Scientist: The target is photosystem II extrinsic protein V from Synechocystis sp.

Target sequence: VELTESTRTIPLDEAGGTTTLTARQFTNGQKIFVDTCTQCHLQGKTKTNNNVSLGLADLAGAEPRRDNVLALVEFLKNPKSYDGEDDYSELHPNISRPDIYPEMRNYTEDDIFDVAGYTLIAPKLDERWGGTIYF

Starting minibinder: QTLRELLEKMSPQEMLNAMREFAKENGDKELLELVEDMKENPDKYFSPGVMIYNAVSLFLLIAEDFGIEDAFEEFIQ

This is the structural model for those sequences.
Amino acid sequence: VELTESTRTIPLDEAGGTTTLTARQFTNGQKIFVDTCTQCHLQGKTKTNNNVSLGLADLAGAEPRRDNVLALVEFLKNPKSYDGEDDYSELHPNISRPDIYPEMRNYTEDDIFDVAGYTLIAPKLDERWGGTIYF
Amino acid sequence: QTLRELLEKMSPQEMLNAMREFAKENGDKELLELVEDMKENPDKYFSPGVMIYNAVSLFLLIAEDFGIEDAFEEFIQ
């Protein structure tokens, strides 16, 4: 599948805004995802919790919705449970707790933006992205 | 003929090496940093579990983003 402007254009917010990742943003986001996220999220799955993947349907079902870049950025700053009710800052890697998550300590908000963008582009490129598989 | 058609005849390693040499010859530090990262970390960009797009599309995107499409096309002919 091709990395066209259309495939790199993704929702920015809940208000209908969009953003298009540049080559530098896309490759930075991919690098961060591979370095830091694939230990749990290879191919958009969630090894530690089969109930919540990084597939677009699962992201859309979160409260508040996570199928846009700014929501994913907020999650990586201040993660919440899927229903939005509980603080997950000690349960999911984030940039606000480098004392617990040293793998996150050197990432800026721009870095988090790029990996959030990559996460929303990847399901457009790979039909296997996300979901749960019993094997 | 076109940059896409030229890249389609190359392996991913050939594309990477060509763009690396282009960046060095033209003194493009930002492009060189990107390509060197790809060269030093191939598993992050090109492994089967990660590479969910074709390499031609990636190098076309880089060429477009850096504004070097015509110059790079000429370089690799």
């Amino acid at each position: 599948v091709e990395l066209t402007e259309s495939t790199r254009t993704i929702p920015l917010d809940e208000a209908g805004g969009t953003t298009t990742l540049t080559a530098r943003q896309f490759t930075n986001g991919q690098k961060i995802f591979v370095d830091t996220c694939t230990q749990c999220h290879l191919q958009g799955k969630t090894k530690t919790n089969n109930n919540v993947s990084l597939g677009l349907a699962d992201l859309a079902g979160a409260e508040p919705r996570r199928d846009n870049v700014l929501a994913l950025v907020e999650f990586l700053k201040n993660p919440k449970s899927y229903d939005g009710e509980d603080d997950y800052s000690e349960l999911h890697p984030n940039i606000s707790r480098p004392d617990i998550y040293p793998e996150m300590r050197n990432y800026t908000e721009d870095d988090i933006f790029d990996v959030a963008g990559y996460t929303l582009i990847a399901p457009k490129l790979d039909e296997r992205w996300g979901g749960t598989i019993y094997f | 003929q076109t940059l896409r058609e030229l890249l389609e005849k190359m392996s991913p390693q050939e594309m990477l090496n060509a763009m690396r040499e282009f960046a060095k010859e033209n003194g493009d530090k930002e492009l060189l940093e990107l390509v060197e990262d790809m060269k030093e970390n191939p598993d992050k960009y090109f492994s089967p579990g990660v590479m969910i797009y074709n390499a031609v599309s990636l190098f076309l995107l880089i060429a477009e983003d850096f504004g070097i499409e015509d110059a790079f096309e000429e370089f690799i002919q």

Colleague: All structures and binding outcomes here are computed, not measured.

Scientist: The first step makes the binder replacements V50T, L61D and F66D. Does this variant bind better or worse than the start?

Colleague: Worse; predicted binding drops. Loop residue Val50 turns polar, while Leu61 and Phe66 in helix 5 turn acidic. Losing hydrophobic surface may hurt, but neither design has a reliable placement on the target, and the three effects can't be separated.

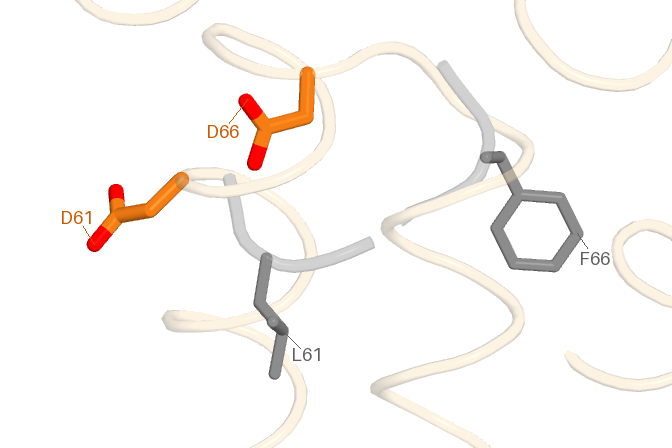
L61D and F66D, with the old binder laid onto the new pose, old side chains gray and new ones orange; target residues, blue in close-ups, are too distant to appear. Each close-up shows one of several predicted models, with close polar atoms joined by dashes; the text goes by what most predictions agree on, which may be fewer bonds.

Scientist: What does I52E do to the interaction?

Colleague: It is predicted to loosen it. A hydrophobic loop residue becomes charged, which could be costly if it needs to be buried, though there is no dependable pose to check.

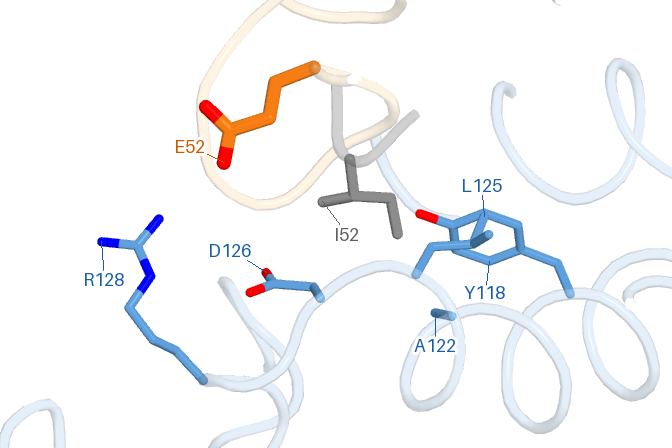
I52E beside target Tyr118, Ala122, Leu125, Asp126 and Arg128.

Scientist: After L61F, does binding go down?

Colleague: No, it stays level in the prediction. This helix 5 position seems to tolerate an aromatic ring, but the docking remains uncertain and Leu61 stays.

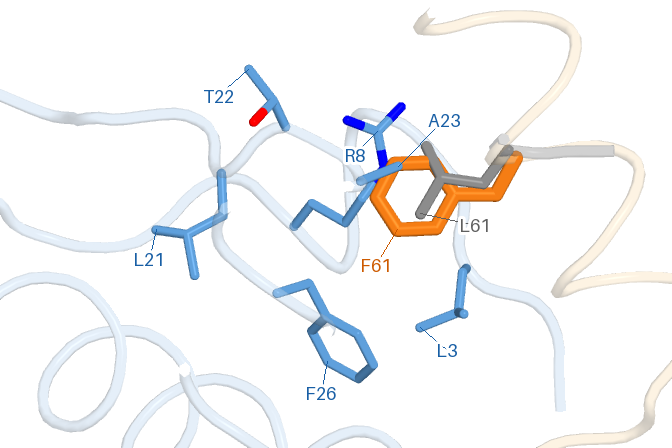
L61F near target Leu3, Arg8, Ala23 and Phe26.

Scientist: Should V50Q go into affinity maturation?

Colleague: No; it seems to undermine modelled binding. Both polar replacements at this loop position have now appeared in weaker designs, suggesting a preference for a nonpolar side chain. No trustworthy contacts confirm that.

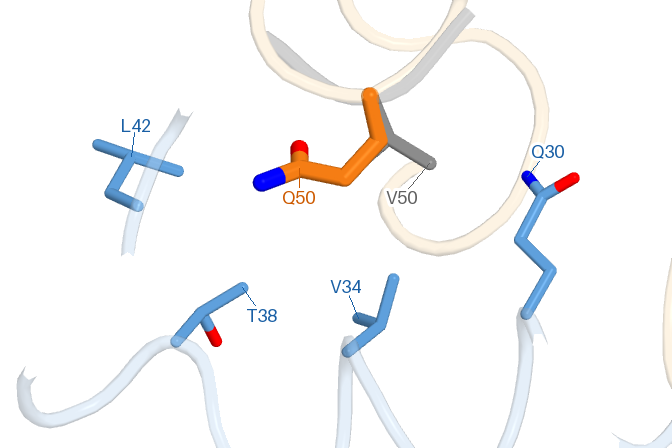
V50Q with target Gln30, Val34, Thr38 and Leu42.

Scientist: I'm considering ordering S57L. Is it better or worse than the running best?

Colleague: Worse; computed binding falls, so the start remains the running best. Leucine adds bulk to helix 5 and removes a hydroxyl. With the pose unsettled, either could be responsible.

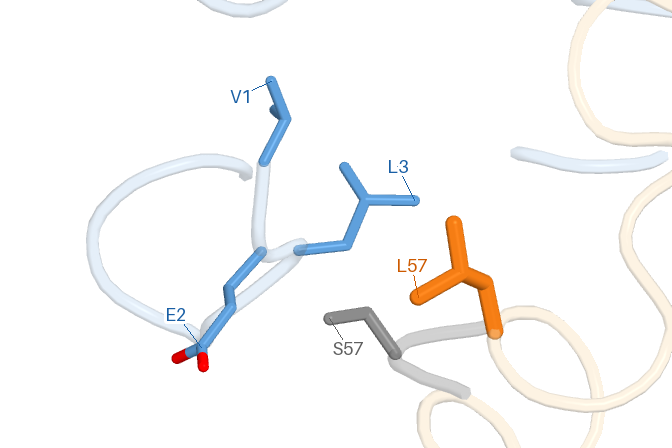
S57L beside target Val1, Glu2 and Leu3.

Scientist: How does F66W affect the interaction?

Colleague: Not notably; the predicted interaction holds. One aromatic residue gives way to a larger one in helix 5 without settling where the binder sits. Phe66 stays.

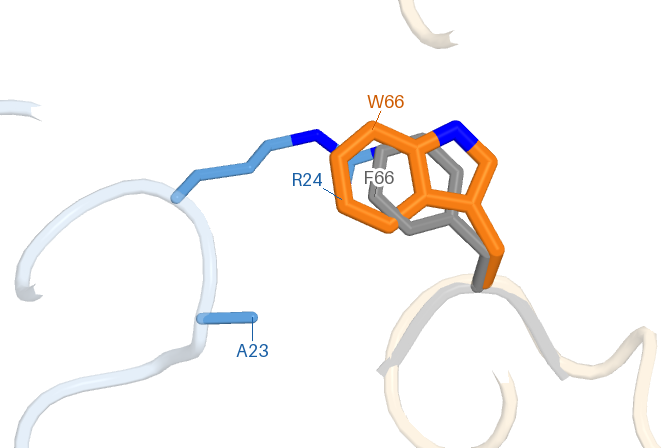
F66W near target Ala23 and Arg24.

Scientist: Does binding fall with S57I?

Colleague: Yes, it is expected to fall. Again the contacts are unresolved, but two larger hydrophobic residues have now done worse than serine, so small size or polarity probably matters here.

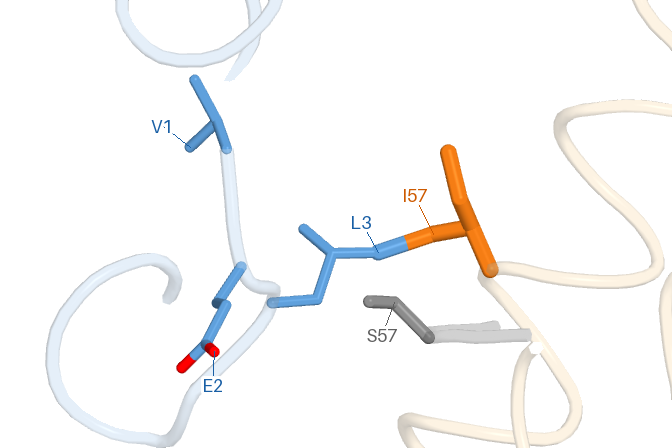
S57I with target Val1, Glu2 and Leu3.

Scientist: Is G49Y one to include in maturation?

Colleague: No; it appears to weaken predicted binding. Tyrosine might crowd the binder's loop or restrict a turn that glycine allows, but the complex is too uncertain to tell.

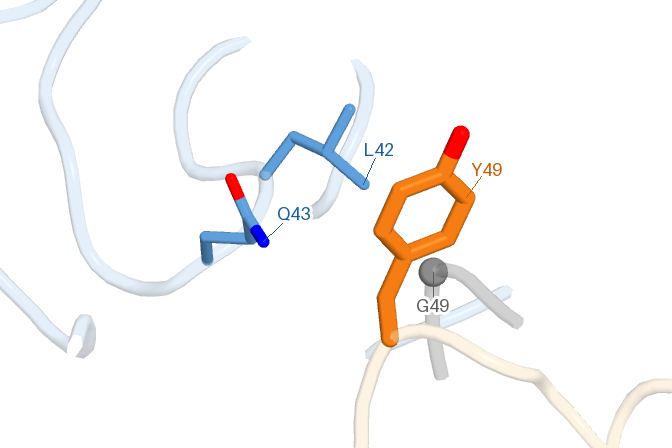
G49Y near target Leu42 and Gln43.

Scientist: Would a variant with Q13R, N54R and L61F bind better or worse?

Colleague: Worse; modelled binding drops, still without a credible pose. Since L61F alone is about neutral, suspicion falls on the arginines in helix 2 and the loop, or on the combination.

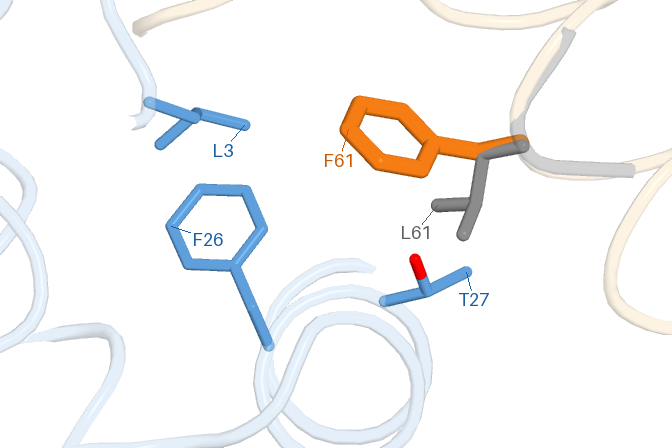
L61F, with the old binder laid onto the new pose, near target Leu3, Phe26 and Thr27.

Scientist: What do N17E, N54R and L61F do together?

Colleague: They loosen the computed interaction. Here helix 2 gains an acid instead. Both this step and the previous one contain N54R, making it a plausible cause, but it isn't isolated and no reliable contacts explain the loss. The start is still the running best.

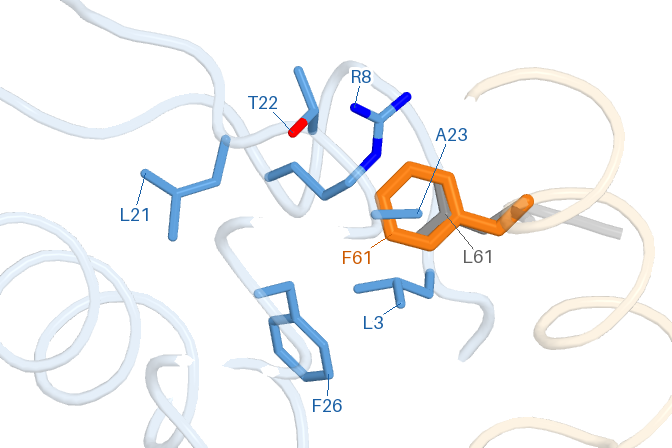
L61F among target Leu3, Arg8, Ala23 and Phe26.

Scientist: Does binding go down after L34Y?

Colleague: No, predicted binding goes up sharply. With leucine at this helix 3 position, the binder has no well-defined placement. Now its Tyr34 rests against target Arg24 and hydrogen-bonds to target Thr27 and the backbone of target Ala23. Tyrosine offers a ring for packing and a hydroxyl that leucine lacks, which probably anchors it on this partly polar patch. This becomes the running best.

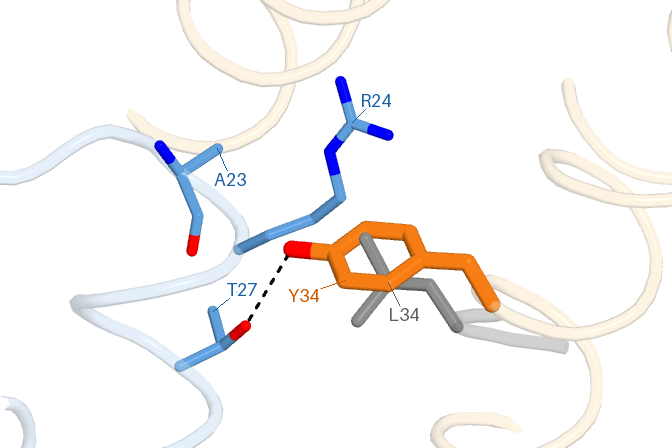
L34Y beside target Ala23, Arg24 and Thr27.

Scientist: Should I76L go into the maturation round?

Colleague: Yes; it seems to boost modelled binding, and it is kept. Neither side chain at this helix 6 position makes lasting contact with the target. Elsewhere, binder Asp65 gains a hydrogen bond to the backbone of target Arg24, so the benefit may come indirectly, through how the binder's helices settle.

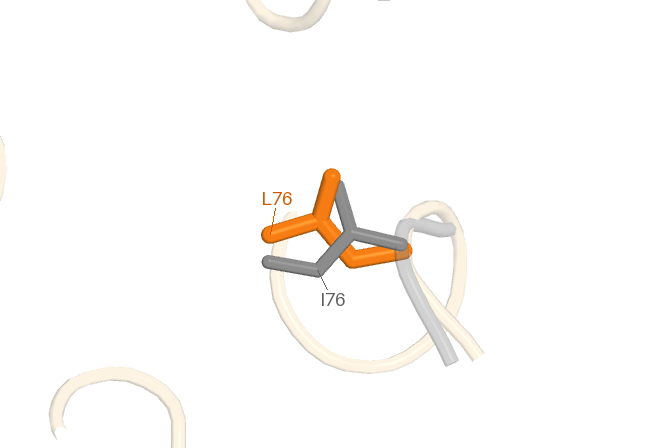
I76L, with no target residue near enough to draw.

Scientist: Is N17D better or worse than the running best?

Colleague: Neither; predicted binding is about the same. This helix 2 position doesn't steadily engage the target with either residue. Binder Asp65 gains a hydrogen bond to the backbone of target Ala23, while binder Ile52 loses its packing against target Asp126. Those shifts may cancel, and Asn17 stays.

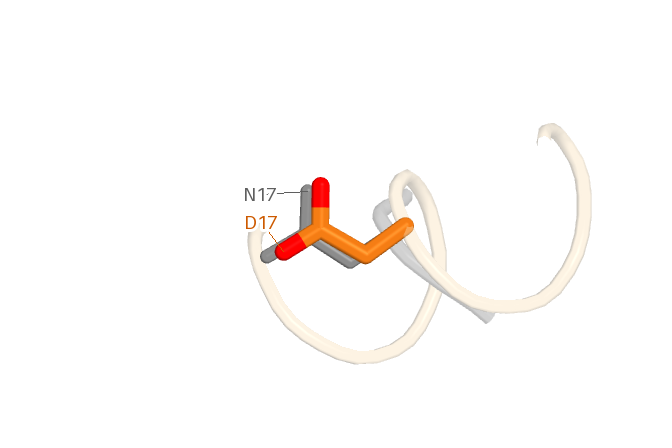
N17D, with no target residue close enough to show.

Scientist: Tell me what M19L, R20E and E73R do to the interaction.

Colleague: They tighten it in the prediction, and all three carry forward. Positions 19 and 20 in helix 2 and 73 in helix 6 have no persistent target contact before or after. Binder Tyr34 even loses its hydrogen bond to the backbone of target Ala23. The contacts don't explain the gain, and no single replacement can take the credit.

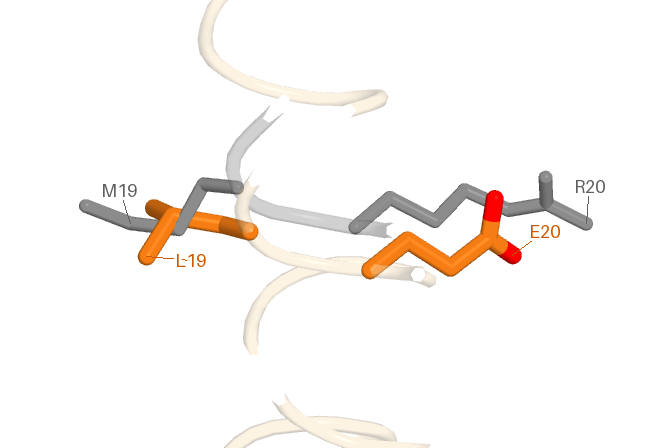
M19L and R20E, with no target residue within drawing distance.

Scientist: With Y34M, S57R and I62W, does binding decline?

Colleague: Yes, computed binding falls steeply. In the running best, binder Tyr34 lies against target Arg24 and Thr27 and hydrogen-bonds to the latter. Binder Ser57 nestles against target Glu2 and Leu3, hydrogen-bonding to the Leu3 backbone, and binder Ile62, also in helix 5, just grazes target Ala23. The variant has no dependable pose at all. Methionine lacks the ring and hydroxyl, and arginine and tryptophan may crowd the interface, but their shares are unknown. None is kept.

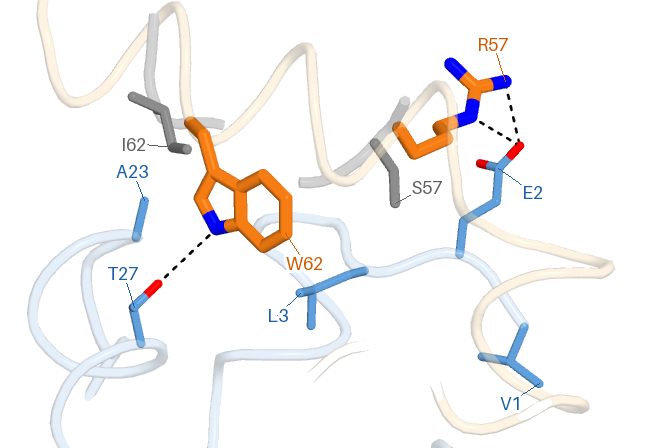
S57R and I62W with target Val1, Glu2, Leu3, Ala23 and Thr27.

Scientist: Do L19M, Y34L and V35A belong in maturation?

Colleague: No; they are expected to undermine binding severely. Binder positions 19 in helix 2 and 35 in helix 3 make no steady target contact either way. Binder Leu34 only brushes target Arg24 and Thr27, without tyrosine's hydrogen bond. Binder Met38 loses its packing against target Thr27, and binder Tyr45 loses its packing against target Lys31 and its backbone hydrogen bond to target Gln30.

Binder Asn54 gains a hydrogen bond to target Glu2 and binder Ile62 settles against target Ala23, but apparently that doesn't compensate. Losing Tyr34 is the likeliest cause, given the effect of L34Y alone, though the other replacements may contribute. The running best stands.

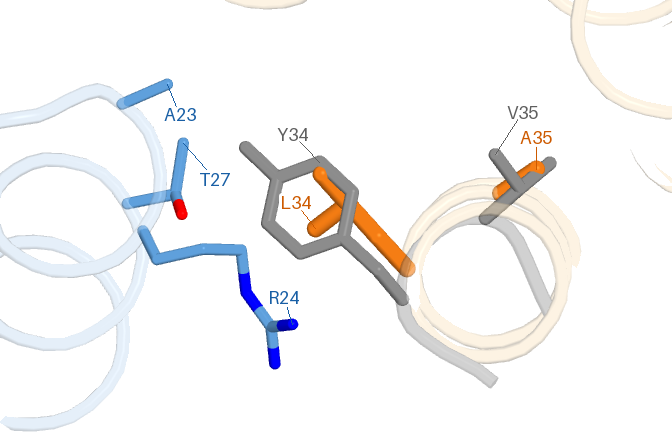
Y34L and V35A near target Ala23, Arg24 and Thr27.

Scientist: Which design comes out best overall?

Colleague: The one carrying M19L, R20E, L34Y, E73R and I76L. It is predicted to bind far better than the start, with a confidently modelled interface.

Final sequence: QTLRELLEKMSPQEMLNALEEFAKENGDKELLEYVEDMKENPDKYFSPGVMIYNAVSLFLLIAEDFGIEDAFREFLQ

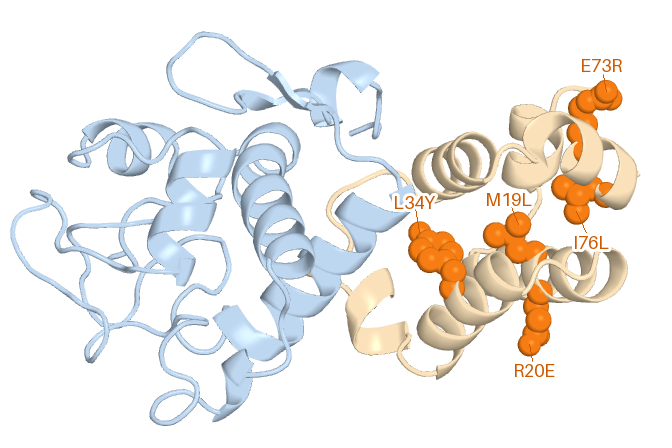
The whole final complex, with the target pale blue, the binder pale orange and side chains that differ from the start as orange spheres.

Scientist: What does this target want from a binder?

Colleague: The predictions most clearly favor tyrosine at binder position 34, where it combines packing and hydrogen bonding on the target helix bearing Arg24 and Thr27. Binder Met38 and Tyr45 extend the packing along that helix, while binder Leu61 meets target Arg8 and Ala23, and binder Phe66 meets target Arg24. Phenylalanine at 61 or tryptophan at 66 brings no gain in the starting design.

Complementary charges surround this patch. Binder Glu30 and Asp65 form salt bridges with target Arg24, and binder Asp37, Lys44 and Arg4 pair with target Lys31, Asp35 and Glu2, respectively, although Lys44 also sits near the like charge of Lys31.

In the binder's loop, the predictions favor hydrophobic side chains. Val50 lies against target Gln30 and Val34, Ile52 against target Ala122, Leu125 and Asp126, and Tyr53 against target Leu3, Phe26, Gln30 and Leu125. At binder position 57 they favor a small, polar serine that can hydrogen-bond to the target's backbone.

They argue against losing binder Tyr34, adding bulk at 49 or 57, or putting a polar residue at 50 or an acid at 52, though the reasons are largely inferred from the final interface. Positions outside the interface also deserve attention, since replacements there can improve predicted binding.